# An antibody Fv against an XRE family transcriptional regulator

The target is an XRE family transcriptional regulator from Pseudomonadota: MKLHVFTGGEARALRKKRGLVQADFWEPFGATQSAGSRYESQMDIPEPIQILMNIAFGSEQQASAIVASLRTLGQPKTKRMPQTSQEDGPAAVSDLP

The starting Fv has these heavy and light variable domains: VH: EVQLQESGPSLVKPSQTLSLTCSVTGDSIKRDFWSWIRKFPGNKLEYMGYIFPEGETRYHPSLKSRISITRDTSKNQYYLQLNSVTTEDTATYYCARGQLDYWGQGTSVTVSS VL: DIVLTQSPATLSVTPGDSVSLSCRASQSVDDDLHWYQQKSHESPRLLIKYASELLSGIPSRFSGSGSGTDFTLSINSVETEDFGMYFCQQAYSTPLTFGGGTKLEIK

A model of the two together, with the target as the first chain:
Amino acid sequence: MKLHVFTGGEARALRKKRGLVQADFWEPFGATQSAGSRYESQMDIPEPIQILMNIAFGSEQQASAIVASLRTLGQPKTKRMPQTSQEDGPAAVSDLP
Amino acid sequence: EVQLQESGPSLVKPSQTLSLTCSVTGDSIKRDFWSWIRKFPGNKLEYMGYIFPEGETRYHPSLKSRISITRDTSKNQYYLQLNSVTTEDTATYYCARGQLDYWGQGTSVTVSS
Amino acid sequence: DIVLTQSPATLSVTPGDSVSLSCRASQSVDDDLHWYQQKSHESPRLLIKYASELLSGIPSRFSGSGSGTDFTLSINSVETEDFGMYFCQQAYSTPLTFGGGTKLEIK
């Protein structure tokens, strides 16, 4: 399954489009305001946050696939989803939150 | 076009509760976050707090013990309640859309005995 | 709390002059800094968001610059309608704060 790799510039644009302060944007992703500030300007966004951002801003199909894959890890005795997703195309970055 | 209008009393006695209404037309209050700001005599502005579409709020820490921002989505209105007012709460009160791109006209509130 | 210090407190100019208004933050706010105009008996009006993004409908004689702690609002060739108060505001962290304002008045 291929994730879109959000840049700091893209994340900043998504936050600004909603008019949110950094704390309100980044805290749902498990990041502090100060970490979010560094992600927007200087640091790569960590892969766990990339996964969450793909769920938040990706297509419904992409978001559902990511969630379904993760939930196989929590199931006590069923076959897991394959590591390689069969989804068509990567999720597009949405202008809507 | 988005329009906001504040309403409420212009005079409140010390220790009473200030209650203001913001009526919004041209937008649904469920689609954005909404703010209260006040301007003191002497041109000092204070961002009091805001309410999210889901009803969650954020307040200025100095006001947190006595402020409440609420909404009624069926009336497309949101509200400010400020408890235990003193003369230091005398100000012009504004409601505004989250990014502060649309403001109400403001309502002057005097706290005096 | 992030303190925004605006200078000068009052700026007296003749229409046609070009001016710069300063806003200094007590710590970095990146570019999460907005500018407002408030004329007598009116509500504040958002002019510039995120340090340099001019809102639709604002005359192009207004511009903003800066990042981090030092920000400037510039008005190229002041017009009579521009007189009034100007405030900066940071949207970097809570509590959200405003500067003390600069009064732009006719000389």
């Amino acid at each position: 399954m291929k994730l879109h790799v959000f840049t700091g510039g893209e994340a900043r644009a998504l936050r600004k489009k909603r008019g949110l302060v950094q704390a309100d944007f980044w805290e749902p992703f498990g990041a502090t305001q100060s970490a979010g500030s560094r992600y927007e300007s200087q640091m790569d966004i960590p892969e766990p946050i990339q996964i969450l951002m793909n769920i938040a801003f990706g297509s419904e199909q992409q978001a559902s696939a990511i969630v379904a894959s993760l939930r196989t890890l929590g199931q006590p005795k069923t076959k897991r989803m394959p590591q390689t997703s069969q989804e068509d195309g990567p999720a597009a970055v949405s202008d809507l939150p | 076009e988005v329009q906001l209008q504040e309403s409420g009393p212009s005079l409140v006695k010390p220790s009473q509760t200030l209650s203001l209404t913001c009526s919004v037309t041209g937008d649904s209050i469920k689609r954005d976050f909404w703010s209260w700001i006040r301007k003191f005599p002497g041109n000092k502005l204070e961002y009091m707090g805001y309410i999210f579409p889901e009803g969650e709020t954020r307040y200025h820490p100095s006001l947190k013990s006595r402020i409440s921002i609420t909404r009624d989505t069926s009336k497309n209105q949101y509200y400010l309640q400020l408890n235990s007012v003193t003369t230091e709460d005398t100000a012009t009160y504004y409601c505004a859309r989250g990014q502060l791109d649309y403001w109400g006209q403001g309502t002057s509130v005097t706290v005096s005995s | 709390d992030i303190v925004l210090t605006q200078s000068p407190a009052t700026l007296s100019v003749t229409p046609g002059d070009s001016v710069s208004l300063s806003c200094r933050a007590s710590q970095s706010v990146d570019d999460d800094l907005h500018w407002y105009q408030q004329k007598s008996h009116e509500s504040p009006r958002l002019l510039i968001k995120y340090a340099s993004e001019l809102l639709s409908g604002i005359p192009s004689r207004f511009s903003g610059s800066g990042s981090g702690t030092d920000f400037t609002l510039s008005i190229n060739s002041v017009e009579t309608e521009d007189f009034g108060m100007y405030f900066c505001q940071q949207a970097y962290s809570t509590p959200l704060t405003f500067g003390g304002g600069t009064k732009l008045e006719i000389k």

The site combines helical residues of the target (R15, K16, R18, Q22, A23, D24, E27, Q33, S37 and E40) with the loop G19, L20 and V21. Antibody residues are labelled heavy or light and numbered sequentially along each chain; unlabelled residues belong to the target.

All structures and binding changes here are computed predictions, not measurements. Each step mutates the template, the best design so far.

## Step 1: light D31W

Light D31, in CDR-L1, forms salt bridges with R12 and K16. With tryptophan in its place, predicted affinity falls sharply, and the mutation is dropped. The complex can no longer be modelled with confidence. A bulky, neutral ring is probably a poor substitute for a carboxylate beside these basic residues.

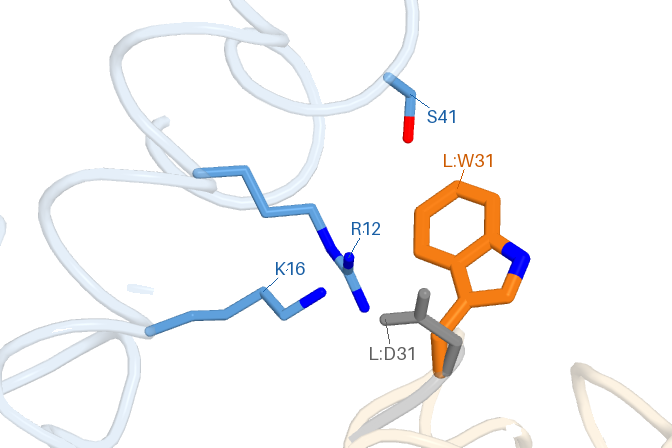
Light D31W beside R12, K16 and S41, with the old side chain gray, the new one orange and the target's residues blue. Dashes in these pictures mark polar contacts in a single prediction; some don't hold up in repeat predictions, and the text doesn't count them.

## Step 2: light Y92S

Light Y92, in CDR-L3, rests against Q22 and Q33. The serine variant scores below the template and is set aside. Its placement on the target is uncertain, but serine may be too small to cover the surface that the ring occupies.

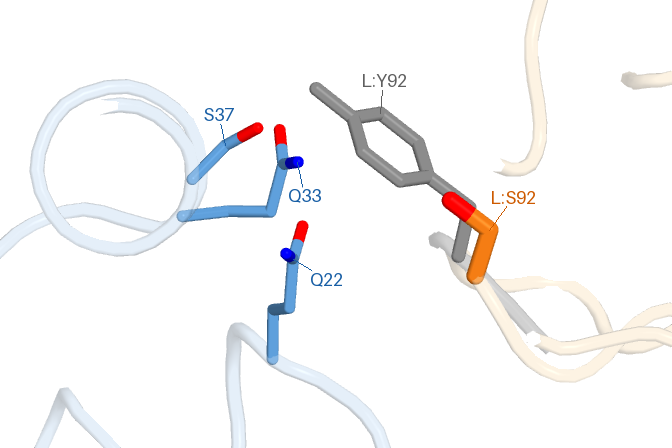
Light Y92S with target Q22, Q33 and S37.

## Step 3: light Y92H

Histidine offers a smaller, more polar ring in place of the tyrosine lying against Q22 and Q33. Predicted affinity is essentially unchanged, so tyrosine stays. The histidine hydrogen-bonds to these glutamines, apparently an even trade for the packing it replaces.

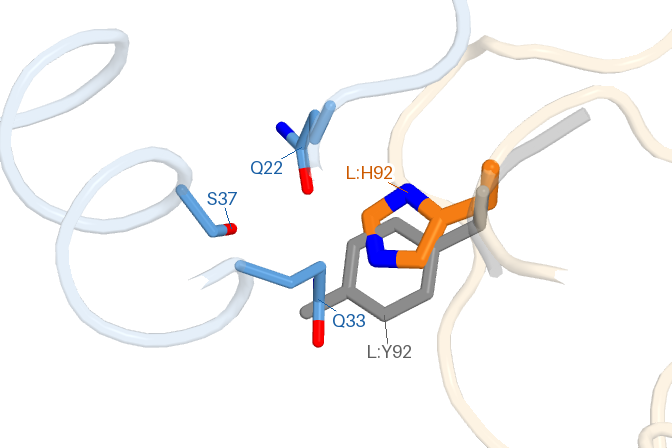
Light Y92H near Q22, Q33 and S37 of the target.

## Step 4: heavy Q99Y

Heavy Q99, in CDR-H3, hydrogen-bonds to the backbone of K16 and lies against G19. Tyrosine is predicted to destabilize the complex severely and is not kept. No reliable binding arrangement emerges. A flexible amide can reach backbone atoms at the end of a helix, where a rigid ring may not fit.

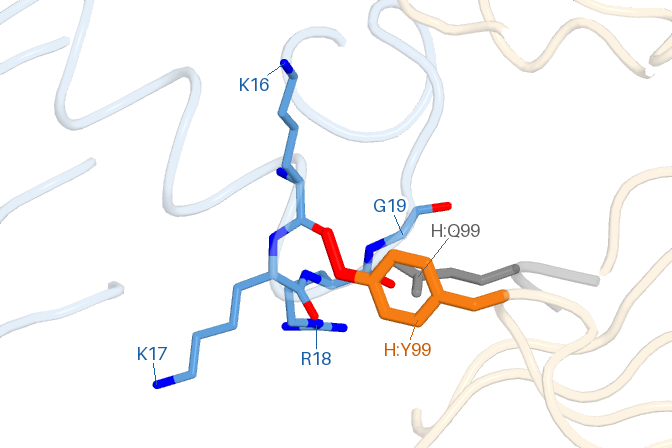
Heavy Q99Y alongside target K16, K17, R18 and G19.

## Step 5: heavy D32N

Heavy D32, in CDR-H1, has no consistent contact with the target. When it becomes asparagine, predicted affinity rises, and this variant is the new template.

The asparagine only grazes R18. Meanwhile heavy Q99 gains a hydrogen bond to the R18 backbone and loses its packing against G19, and light L96 loosens from V21. Removing an acid near an arginine is not an obvious gain, so the benefit may be indirect, through a small shift of the neighbouring loops.

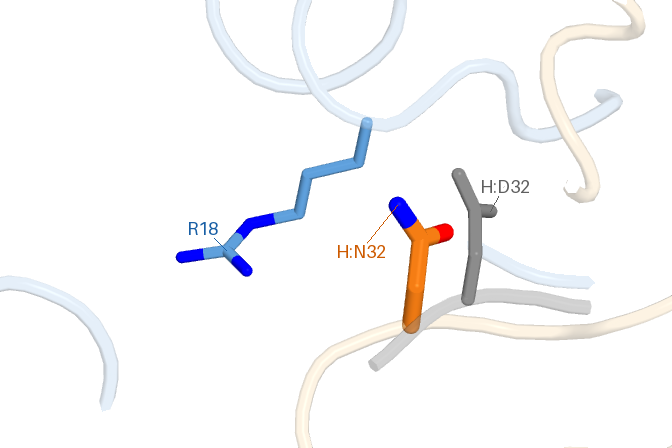
Heavy D32N with target R18.

## Step 6: light L96M

Light L96, in CDR-L3, now only brushes V21. The methionine variant scores level with the template, and leucine is retained. Methionine sits more closely against V21, but heavy Q99 loses its hydrogen bond to the R18 backbone, and these changes may cancel.

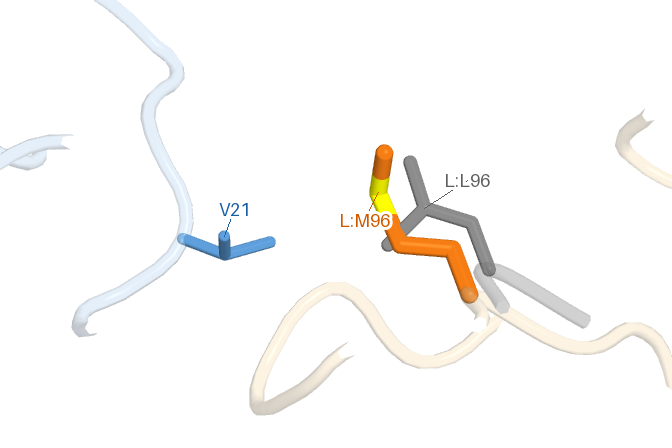
Light L96M next to target V21.

## Step 7: heavy Y50N

Heavy Y50, in CDR-H2, both lies against D24 and hydrogen-bonds to it. Asparagine scores far below the template and is discarded. The model cannot place this variant confidently. Although asparagine can donate hydrogen bonds, it probably lacks the reach and the broad face that tyrosine presents to D24.

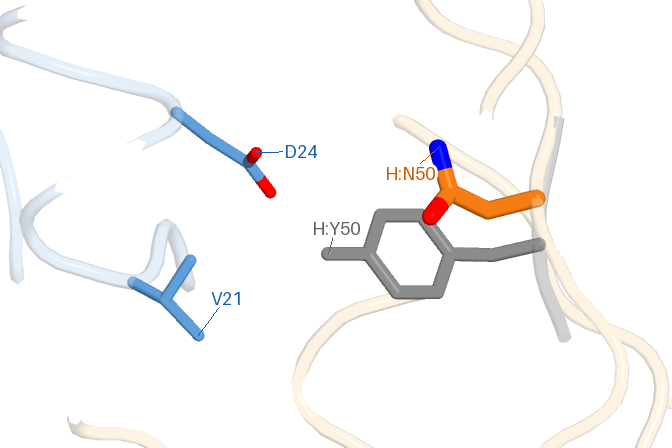
Heavy Y50N with V21 and D24 of the target.

## Step 8: light Y50F

Light Y50, in CDR-L2, leans on K16 and, in the current template, hydrogen-bonds to its backbone. Phenylalanine is predicted to destabilize the complex, so the template stands. The ring still meets K16, but the hydrogen bond is gone. Since the residues differ only by a hydroxyl, that bond is the likely source of tyrosine's advantage.

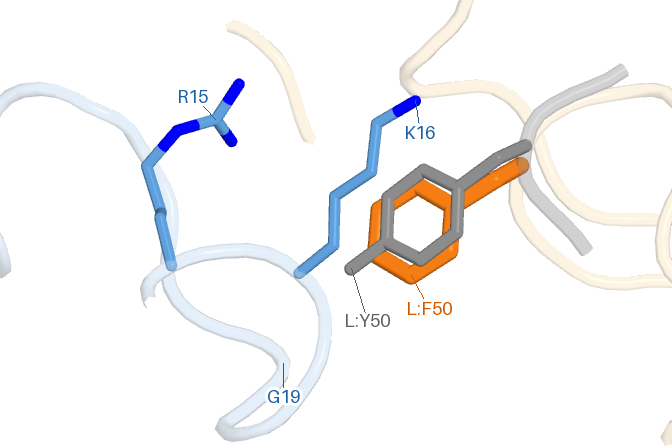
Light Y50F beside target R15, K16 and G19.

## Step 9: light L96N

Here the leucine at the edge of V21 gives way to a polar residue of similar size. Predicted affinity falls, and leucine remains. Asparagine touches V21 just as lightly, so the contacts alone do not explain the loss. Given that methionine is tolerated, the position seems to prefer a nonpolar side chain.

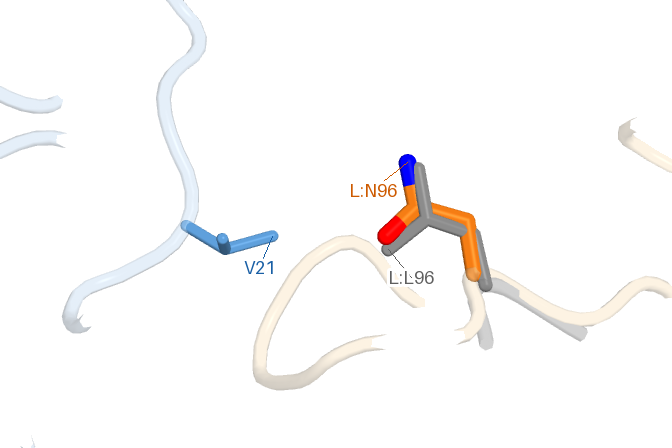
Light L96N near target V21.

## Step 10: heavy R58S

Heavy R58, in CDR-H2, forms a salt bridge with D24. Its serine replacement scores below the template and is not carried forward. Short and uncharged, serine makes no lasting contact with the target, and the missing charge pair probably accounts for the decline.

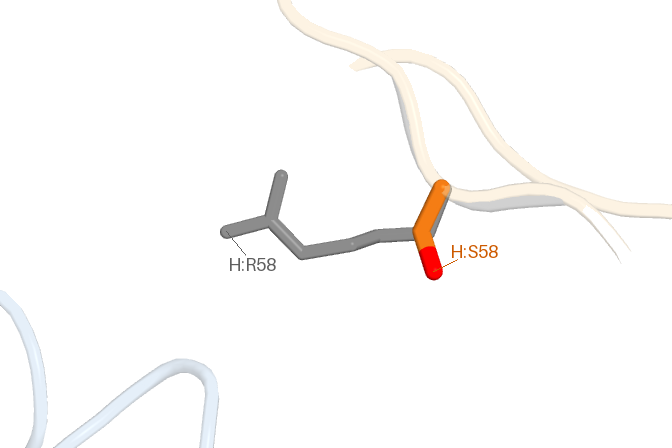
Heavy R58S, with the old binder laid onto the new pose and no target residue close enough to be drawn.

## Step 11: light Y92L

In the current template, light Y92 makes only glancing contact with V21, Q22, Q33 and S37. Leucine is predicted to stabilize the complex and joins heavy N32 in the template.

The leucine settles against Q22, and their backbones form a hydrogen bond. Light L96 also regains its packing against V21. A backbone bond needs no particular side-chain group, so leucine probably helps through shape, supplying the bulk that serine lacks while letting the loop approach more closely than a ring does.

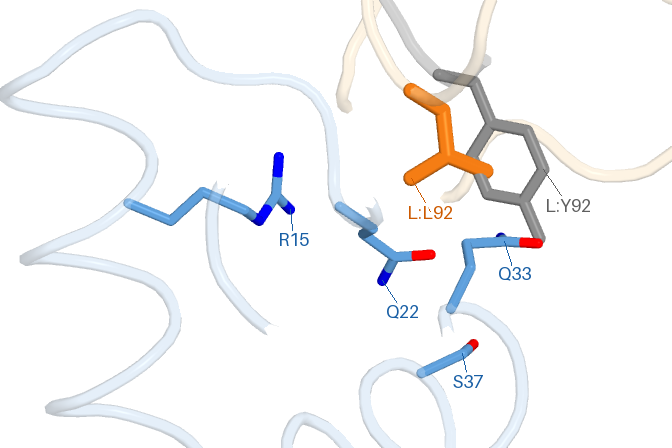
Light Y92L among target R15, Q22, Q33 and S37.

## Step 12: light A91Y

Light A91, in CDR-L3, lightly touches R15, L20 and V21. With tyrosine here, predicted affinity falls steeply, and alanine is kept.

The tyrosine lies against G19 and V21 and hydrogen-bonds to the G19 backbone, while light S93 comes to rest on Q33. However, heavy Q99 loses its bond to the R18 backbone. The large ring may wedge the partners out of their preferred alignment, at a cost the added contacts do not repay.

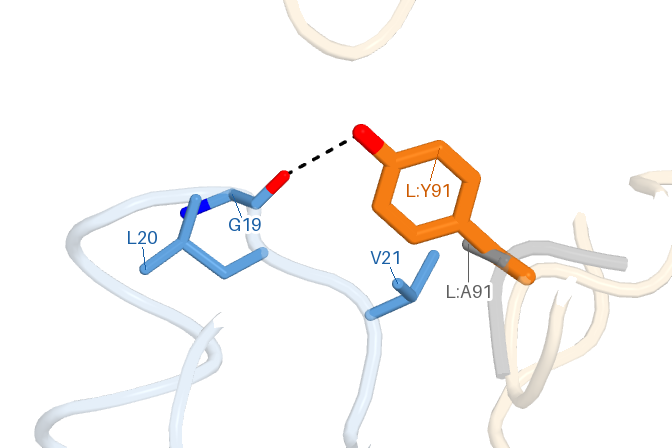
Light A91Y with the target loop G19, L20 and V21.

## Step 13: light T94I

Light T94, in CDR-L3, makes marginal contact with V21. Isoleucine leaves predicted affinity about where it is and is not adopted. It fits against V21, and light D30 gains a salt bridge with R12. The contacts do not show why these additions bring no net benefit.

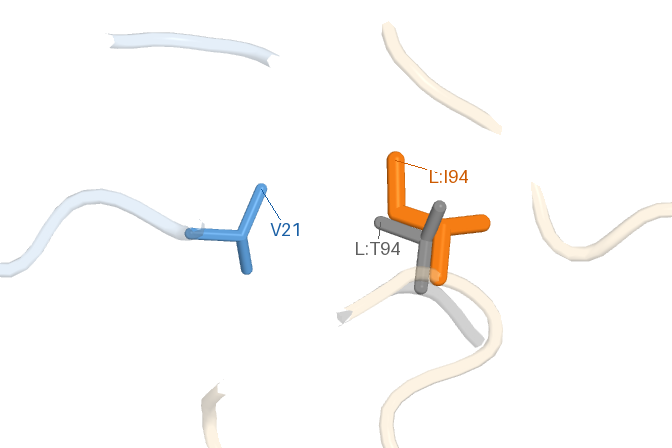
Light T94I beside target V21.

## Step 14: light T94R

The same threonine, just within reach of V21, is exchanged for a long, positively charged arginine. This variant scores above the template and replaces it. The arginine forms salt bridges with D24 and E27. Its length and charge probably let it exploit an acidic patch that neither threonine nor isoleucine can engage.

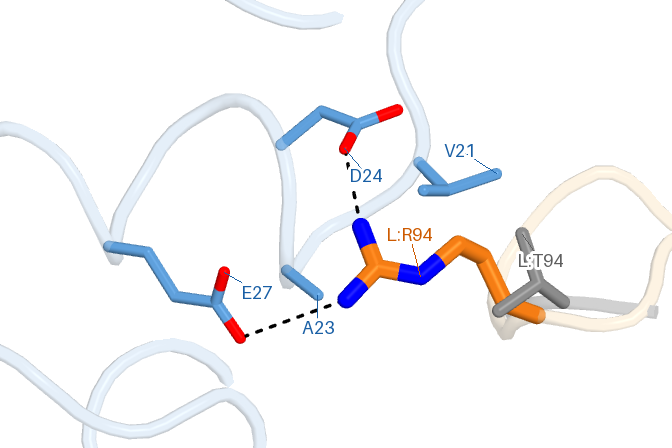
Light T94R with target V21, A23, D24 and E27.

## Step 15: light A91M

Light A91 still sits at the fringe of R15, L20 and V21. Methionine is predicted to destabilize the complex and is left out. It skims the same residues, along with G19, without packing firmly. As with tyrosine, the side chain may be too large for the space, although flexibility could explain the smaller penalty.

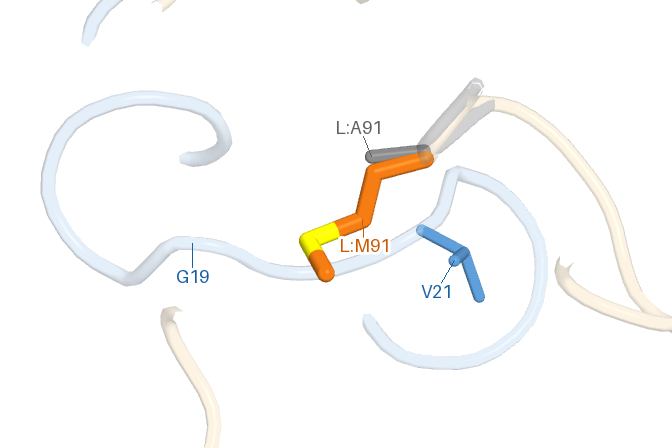
Light A91M near target G19 and V21.

## Step 16: light A91V

Valine is a more modest enlargement of the alanine bordering R15, L20 and V21. Predicted affinity holds steady, and the template is unchanged. Valine keeps the same faint contacts, which suggests room for a small branched side chain but little reward for adding one.

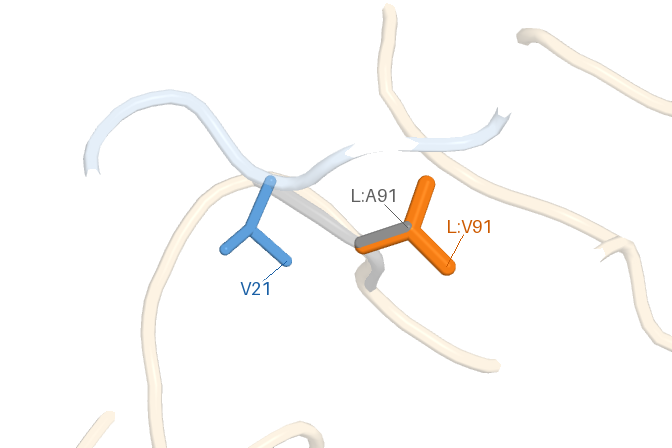
Light A91V next to target V21.

## The final design

The best design carries heavy D32N, light Y92L and light T94R: VH: EVQLQESGPSLVKPSQTLSLTCSVTGDSIKRNFWSWIRKFPGNKLEYMGYIFPEGETRYHPSLKSRISITRDTSKNQYYLQLNSVTTEDTATYYCARGQLDYWGQGTSVTVSS VL: DIVLTQSPATLSVTPGDSVSLSCRASQSVDDDLHWYQQKSHESPRLLIKYASELLSGIPSRFSGSGSGTDFTLSINSVETEDFGMYFCQQALSRPLTFGGGTKLEIK

Its predicted affinity is far above that of the starting Fv, and its interface is modelled with confidence.

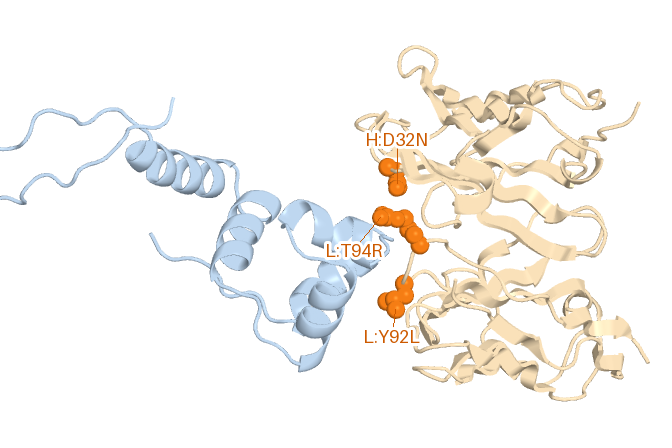
The whole final complex, with the target pale blue, the binder pale orange and the side chains that differ from the start as orange spheres.

## What this target wants from a binder

The predictions favor matching charge on both sides of the target's loop. On the basic side, light D31 pairs with K16, and light D32, which is not varied here, pairs with R15. On the acidic side, arginines at heavy 58 and light 94 engage D24, with light R94 also reaching E27. Light D30 ends up near the like-charged E40, a possible weakness that remains untested.

They also favor side chains that can reach specific hydrogen-bond partners: tyrosine at heavy 50 for D24, tyrosine at light 50 for the K16 backbone, and glutamine at heavy 99 for the R18 backbone. At heavy 32, asparagine is preferred to aspartate.

In the middle of the site, fit appears to matter more than bulk. Heavy F33 and F52, neither of them varied, cover G19, L20 and D24 between them. The models prefer leucine at light 92 against Q22, leucine or methionine at light 96 against V21, and alanine or valine at light 91.

The largest predicted losses come from placing big aromatic residues at light 31, light 91 or heavy 99, and from shortening heavy Y50 to asparagine. The predictions also argue against serine at light 92 or heavy 58, asparagine at light 96, methionine at light 91, and removing the hydroxyl of light Y50.